User: Which surface of inorganic pyrophosphatase does this 88-residue minibinder cover?

Target: MTPSFTYHRQGVSHPWHDVSPGINGLPSQFNAVIEVSKGSSNKYELDKETGLLRLDRVLYSAVYYPANYGFIPQTLAEDKDPLDVLVLGDEPVLPMTLVHARTIGLMVMEDQGQLDHKIVCVLTSDPEYSHLNDIHELPIHKLRVIRRFFEDYKALEHKKVVVEDFLPSKEAFPIIEESLQRYRNWKIETGK

Starting binder: GMTDLEVFDYALDAEAVLLKVAADEQEGDFSQDDEYARQLRGLHAKLVEGLALLRARGADDELIRYIEHSIREIERALARIEARRRAR

This is the structural model for those sequences.
Amino acid sequence: MTPSFTYHRQGVSHPWHDVSPGINGLPSQFNAVIEVSKGSSNKYELDKETGLLRLDRVLYSAVYYPANYGFIPQTLAEDKDPLDVLVLGDEPVLPMTLVHARTIGLMVMEDQGQLDHKIVCVLTSDPEYSHLNDIHELPIHKLRVIRRFFEDYKALEHKKVVVEDFLPSKEAFPIIEESLQRYRNWKIETGK
Amino acid sequence: GMTDLEVFDYALDAEAVLLKVAADEQEGDFSQDDEYARQLRGLHAKLVEGLALLRARGADDELIRYIEHSIREIERALARIEARRRAR
């Protein structure tokens, strides 16, 4: 009996450019690529040239990522990086894993005086989180853990971060839509 | 007793002291070791008590793990301070 599938390996080599963000569900649901596992004190980030993860730095062990962290493929934020997402779930997810997530809110922060947005979402496959639709449904201590991490993780580098607010999912949707459009515009303008 | 939020607040206080310890260690400045140890021992006691209450109430597992982590980080910092004291 010959297997009934065909194996194709063309075009999917860059996690930012070649992975679908899950167009049919956007902006409410999307695919995300994980860069940093929940619980990690290692900060990984996408190396845009190679598509691999680069170890950016090792954080002080008292601070660790409060959730899985990554980006939505084929998005471009104002800072010229993919749009960042904080993906809530009970278990750590390995770096470079493609996950399906649902938007629940927006974290607004000021990093060194510049406005920065992070999408807050949940793993749709995690039964402990898959029922959440909006960030205000989270226990307040979870939001305080997230706030504390982002305000503290650069403390030993003498860099100031202020988490300004956590906003409901309706405020996240236009941020996602703008980042998708910015990416499309950027590709047209640069011929990539 | 302590509420869940009060236990969490002690963990935030501990993180602040732990960051000061780490910052001073990074600079080779050990002049505050005795004061940091005093603060951390006090916070440790509160967090151990708080953890027992959280477990008894069946508090959120993630909160419990957060407090457990804070306790471990305090213990690690106190061990470093004690090791420095013995080496003097």

Reply: It covers a helical stretch of the target from Ile140 to Leu156, rich in basic side chains, and neighbouring loops, chiefly Tyr60 to Tyr64. The binder's first and third helices make most of the contacts. All structures and outcomes here are computed predictions, untested by experiment.

User: Binder Glu62, in the third helix, forms salt bridges with target Lys38 and Lys142 and a hydrogen bond with Tyr129. Give me a call on E62W: keep, cut, or indifferent?

Reply: Cut; predicted binding worsens. The mutant has no reliable placement, so contacts cannot explain why, though tryptophan may be too bulky here.

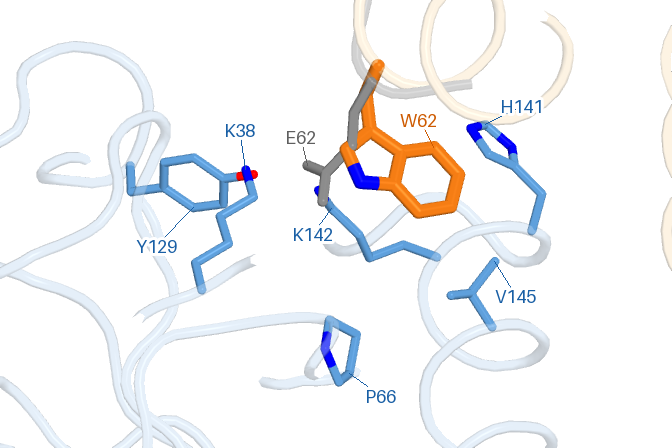
E62W near target Lys38, Tyr129 and Lys142, with the old side chain gray, the new one orange and target residues blue. In every panel, a dashed line is a polar contact in that particular model; only those that persist from model to model count as bonds in the text.

User: In the binder's first helix, Leu12 rests against target Arg148, while Ala16 has no lasting contact. Would L12F/A16D disrupt binding?

Reply: No, it greatly enhances predicted binding and becomes the running best. Phe12 spreads across target Arg144, Val145 and Arg148, and Asp16 forms a salt bridge with Arg148, despite lying near target Asp152. Broader packing and charge pairing may both help, but their shares cannot be separated.

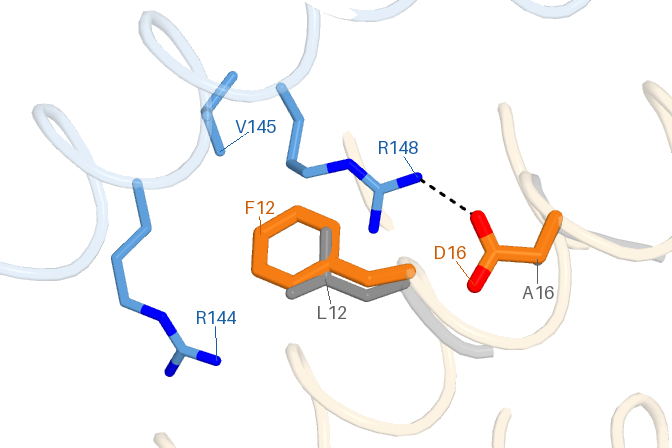
L12F/A16D with target Arg144, Val145 and Arg148.

User: Binder Phe8 lies against target His141 and Val145, and binder Glu73 hydrogen-bonds to target Ser61 and touches Ala62. Would you keep F8L/E73H or drop it?

Reply: Either way; modelled binding hardly shifts, so the running best stands. Leu8 retains both partners, and His73 bonds to the backbone of target Ser61. The replacements may do similar jobs, or their effects may cancel.

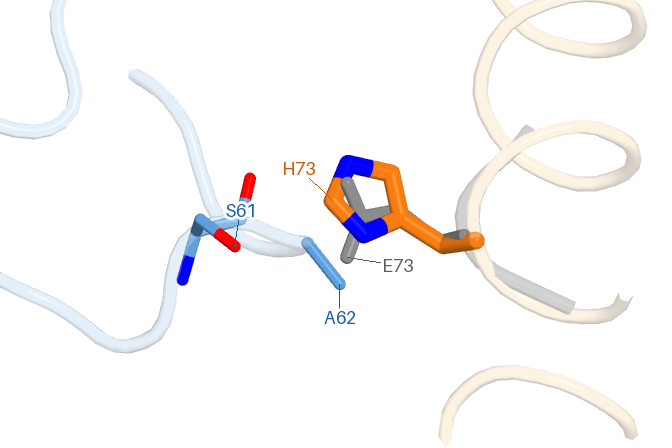
E73H with target Ser61 and Ala62.

User: Binder Glu15 touches target Val63 and Asp152. Is E15L likely to gain or lose affinity?

Reply: It is predicted to gain affinity, and the swap carries forward. Leu15 settles against target Ala62. Removing a negative charge beside the target's Asp152 probably relieves repulsion, while leucine suits the nonpolar loop residues.

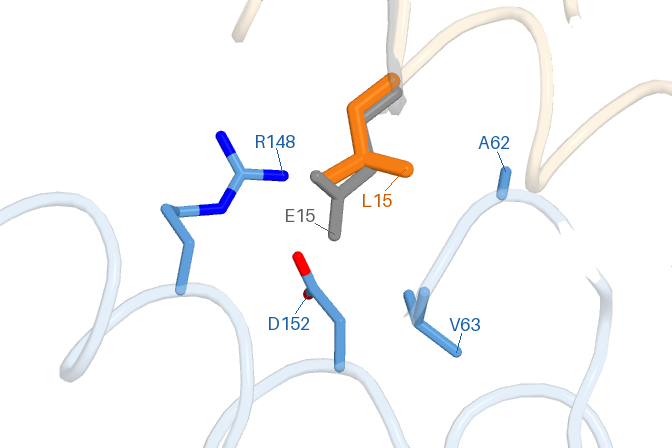
E15L with target Ala62, Val63, Arg148 and Asp152.

User: Binder Ala22 nestles against target Tyr60 and Leu156, and binder Gln26 grazes that leucine. Hypothetically, would A22L/Q26G make binding worse or better?

Reply: Far worse, by prediction. The binder shifts, neither new residue holds a contact, and binder Leu18 loses target Tyr60. Leucine may overfill the alanine's space, and glycine may loosen the helix.

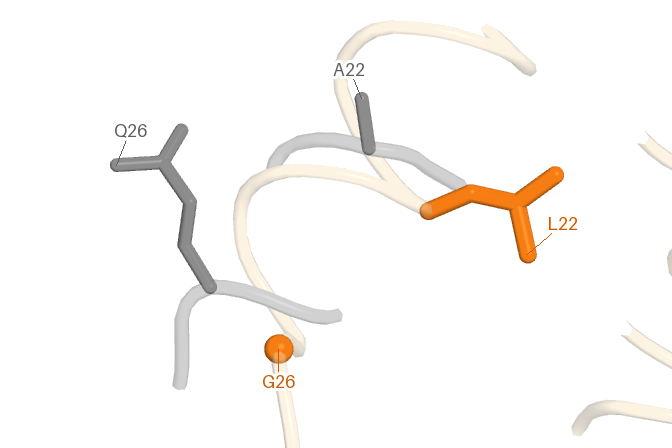
A22L/Q26G, with the old binder overlaid and no target residue near enough to draw.

User: Binder Asp16 pairs with target Arg148, and binder Glu73 hydrogen-bonds to target Ser61 and the Ala62 backbone. Your call on D16L/E73L: keep, cut, or indifferent?

Reply: Cut; computed binding worsens sharply, and no dependable arrangement emerges. Leucine can make neither the salt bridge nor the hydrogen bonds, so either swap could be responsible.

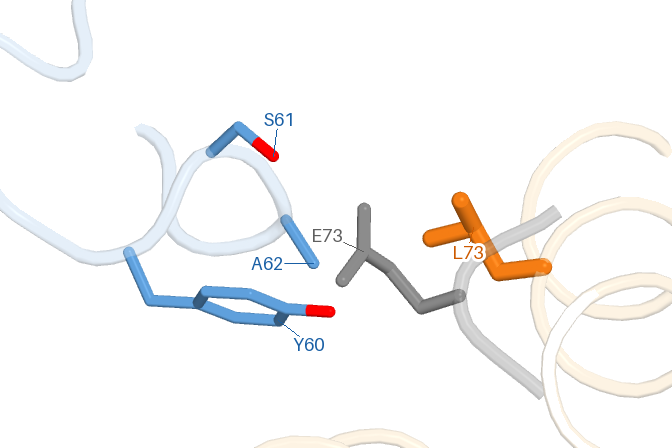
E73L with target Tyr60, Ser61 and Ala62.

User: Binder Ala23 brushes target Leu156, while binder His69 touches target Tyr64 and bonds to the Ser61 backbone. Would A23F/H69M disrupt binding?

Reply: Yes, predicted binding weakens. Phe23 reaches target Leu156 and His158, and Met69 retains the Tyr64 contact without the hydrogen bond. That loss may outweigh the added packing, though neither swap appears alone.

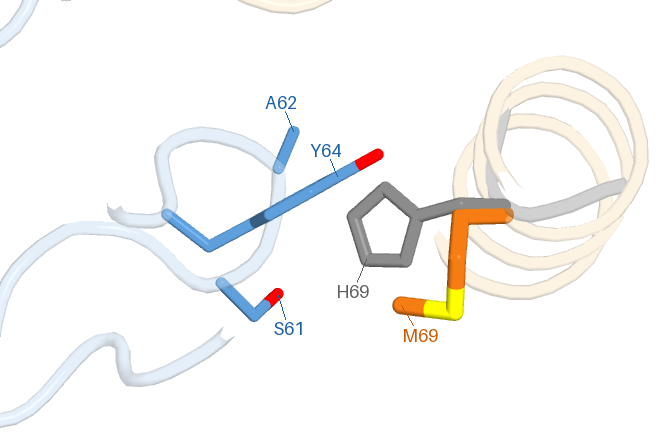
H69M with target Ser61, Ala62 and Tyr64.

User: Binder Gln26 only skims target Leu156. Would you keep Q26I or drop it?

Reply: Either way; expected binding stays level, and glutamine remains. Ile26 makes fuller contact with that leucine, but perhaps sits too near the interface's rim to matter.

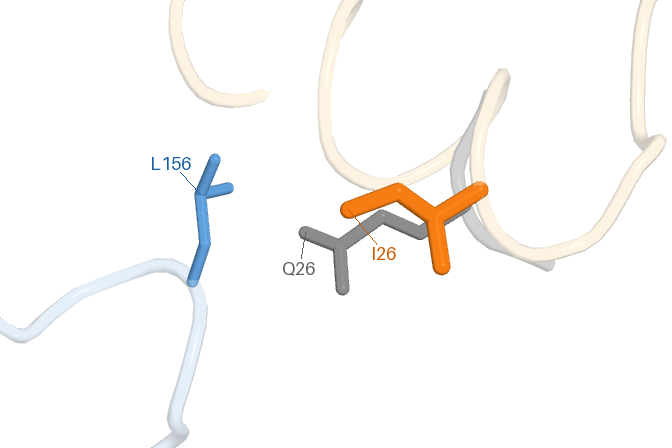
Q26I with target Leu156.

User: Binder Asp16 pairs with target Arg148, and binder Leu19 lies against target Tyr60 and Asp152. Assess whether D16N/L19R is likely to gain or lose affinity.

Reply: It is predicted to lose a great deal. Its position on the target is uncertain, but asparagine gives up the charge pairing, and arginine may fit poorly where leucine packs.

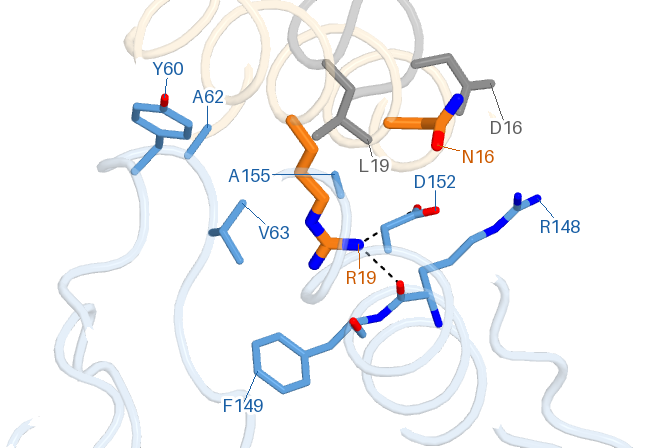
D16N/L19R with target Tyr60, Arg148, Phe149 and Asp152.

User: Binder Gln26 and Arg76 just reach target Leu156 and Ser61, respectively. Would Q26M/R76K make binding worse or better?

Reply: Neither, as modelled, so neither swap carries forward. Met26 leans on target Leu156 and Lys76 hydrogen-bonds to target Ser61, but these peripheral contacts apparently add little.

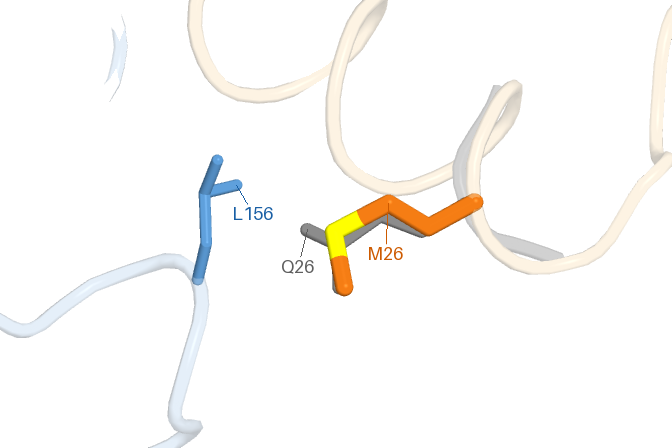
Q26M with target Leu156.

User: Binder Phe12 covers target Arg144, Val145 and Arg148. Keep, cut, or indifferent on F12Y?

Reply: Cut; predicted binding worsens. Of those partners, Tyr12 retains only Arg148, through packing and a backbone hydrogen bond. The added hydroxyl probably keeps the ring from seating against the nonpolar valine.

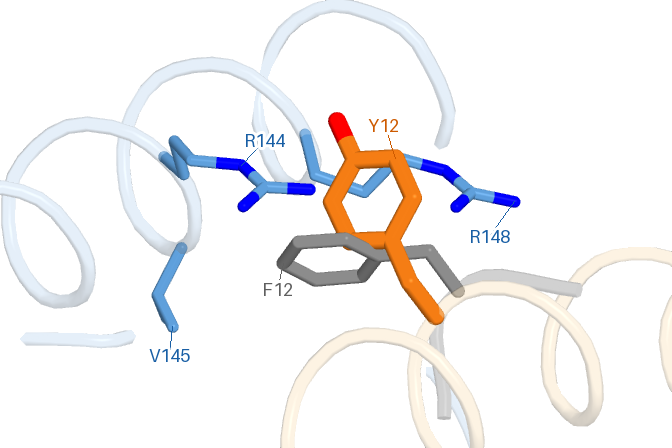
F12Y with target Arg144, Val145 and Arg148.

User: Binder Asp9 forms a salt bridge with target Arg144. Would D9N disrupt binding?

Reply: No, modelled binding looks undisturbed, and the running best is unchanged. Asn9 hydrogen-bonds to the same arginine, suggesting that a neutral polar partner suffices.

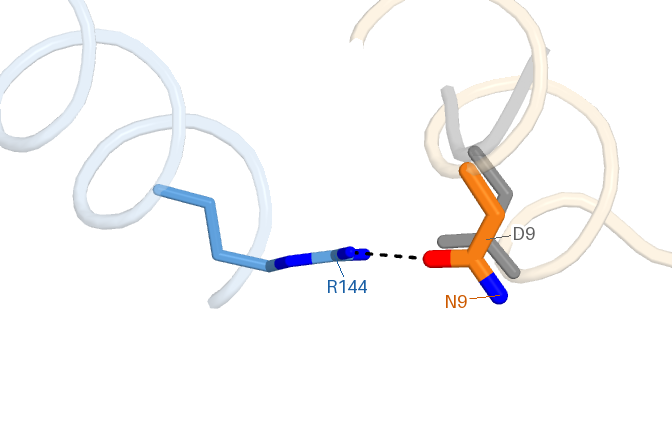
D9N with target Arg144.

User: Binder Phe8 still touches target His141 and Val145. Would you keep F8L alone or drop it?

Reply: Keep it; predicted binding improves, making this the running best. Leu8 holds the same partners, while binder Leu5 gains target Ile140 and His141, and binder Leu15 gains target Val63. The smaller side chain may let the helix settle closer. The flat result for F8L/E73H could reflect a cost of E73H or the different background.

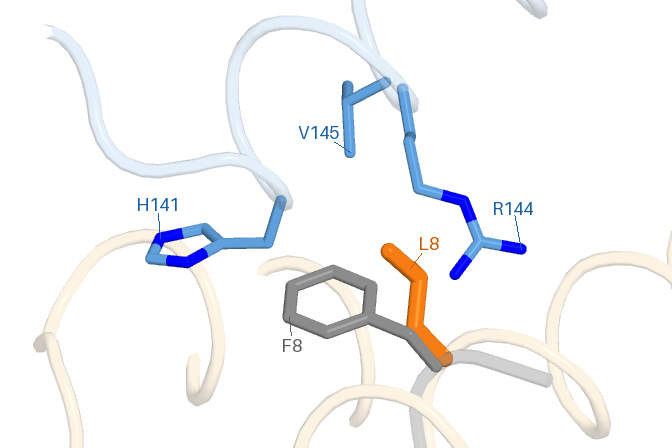
F8L with target His141, Arg144 and Val145.

User: Binder Phe12 spans target Arg144, Val145 and Arg148, and binder Glu62 bridges target Lys38 and Lys142. Is F12I/E62R likely to gain or lose affinity?

Reply: A large loss is predicted, with no trustworthy placement. Isoleucine lacks the ring's broad face, and arginine would bring positive charge toward the lysines; either could contribute.

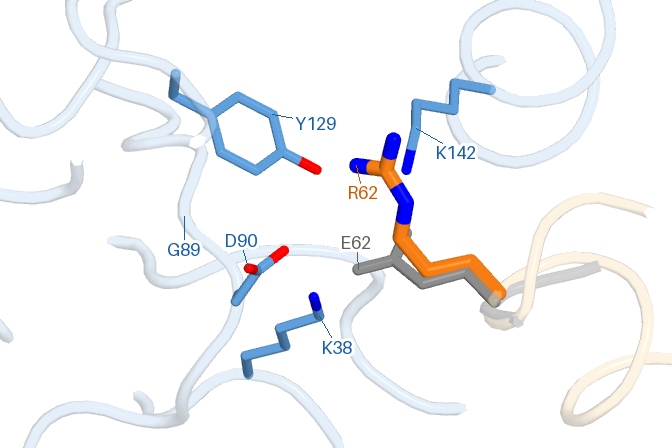
E62R overlaid on the earlier pose, with target Lys38, Asp90, Tyr129 and Lys142.

User: Binder Leu15 sits against target Ala62 and Val63. Hypothetically, would L15E make binding worse or better?

Reply: Worse, in the prediction, so leucine stays. Glu15 gives up both contacts and lies beside target Asp152 again, supporting the idea that lost packing and like charges are costly here.

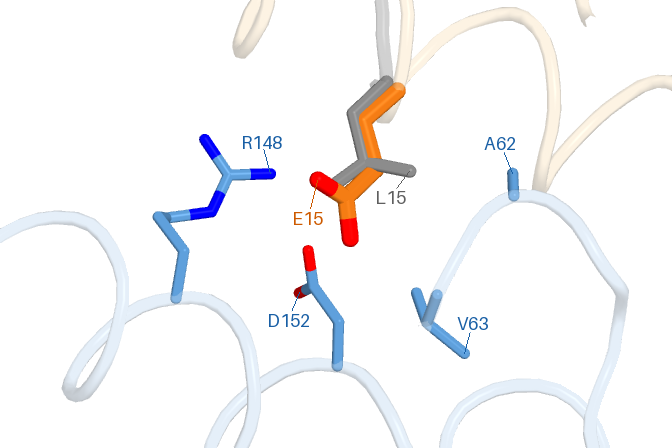
L15E with target Ala62, Val63, Arg148 and Asp152.

User: Binder Leu5 touches target Ile140 and His141, and binder Glu62 pairs with target Lys38 and Lys142. Give me a call on L5E/E62G: keep, cut, or indifferent?

Reply: Indifferent; computed binding is flat, and the running best stands. Glu5 retains target Ile140 and adds a salt bridge to Arg144, while Gly62 has no stable partner. The new bridge may offset the lost ones, or those may matter little.

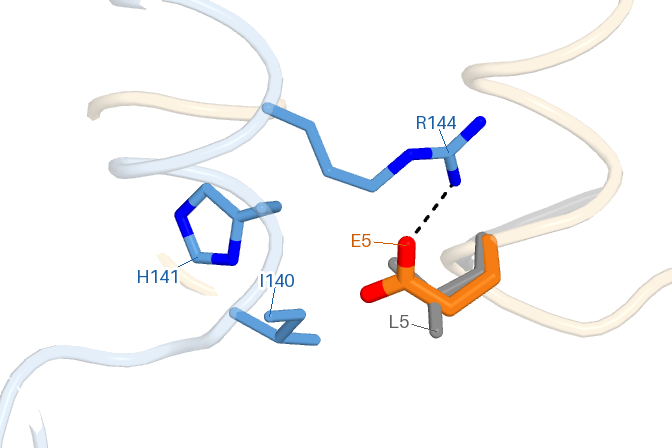
L5E with target Ile140, His141 and Arg144.

User: Binder Gln26 grazes target Leu156, and Glu35, in the binder's second helix, has no regular partner. Would Q26R/E35K disrupt binding?

Reply: No, predicted binding looks undisturbed, and neither swap is adopted. Arg26 rests on target Leu156 and Lys35 remains unengaged, so both probably lie outside the interface's core.

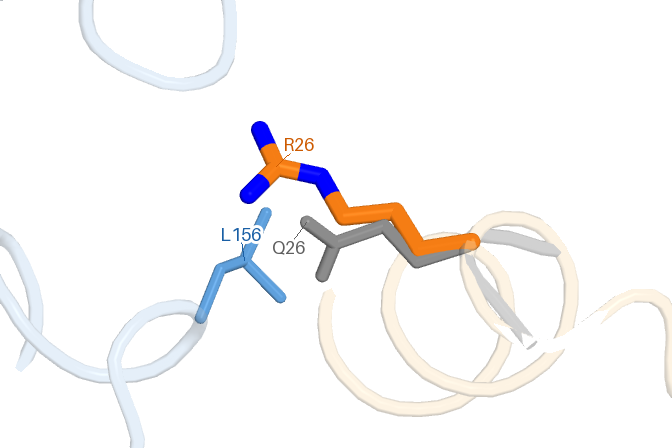
Q26R with target Leu156.

User: Which mutant is best overall?

Reply: The one carrying F8L/L12F/E15L/A16D, which has a confidently modelled interface and far better predicted binding than the start.

Its sequence: GMTDLEVLDYAFDALDVLLKVAADEQEGDFSQDDEYARQLRGLHAKLVEGLALLRARGADDELIRYIEHSIREIERALARIEARRRAR

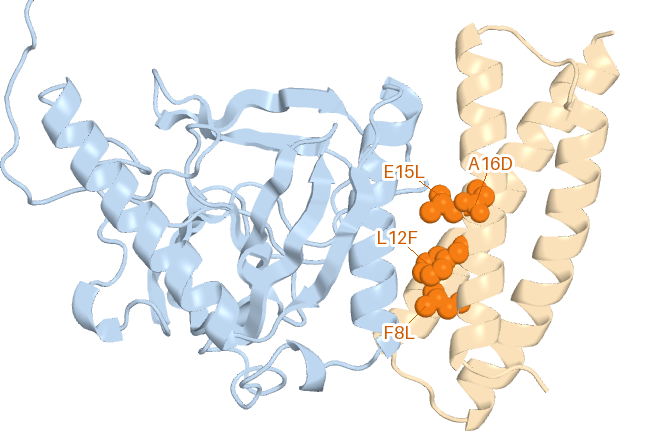
The whole final complex, with the target pale blue, the binder pale orange and the side chains of F8L/L12F/E15L/A16D as orange spheres.

User: What does this target want from a binder?

Reply: The predictions favor a nonpolar stripe along the binder's first helix: leucine at 8 and phenylalanine at 12 around target Val145, leucine at 15 against target Ala62 and Val63, and probably leucine at 19 and a small residue at 22 beside target Tyr60.

They also favor polar partners around that stripe, though the evidence comes mostly from paired swaps: binder Asp16 for target Arg148, and hydrogen-bonding side chains at binder positions 69 and 73 for target Ser61. Binder position 9 accepts aspartate or asparagine, and 26 tolerates varied side chains.

In the binder, they argue against glutamate at 15, tyrosine at 12 and tryptophan at 62, and less certainly against bulk at 22 or arginine at 19 or 62.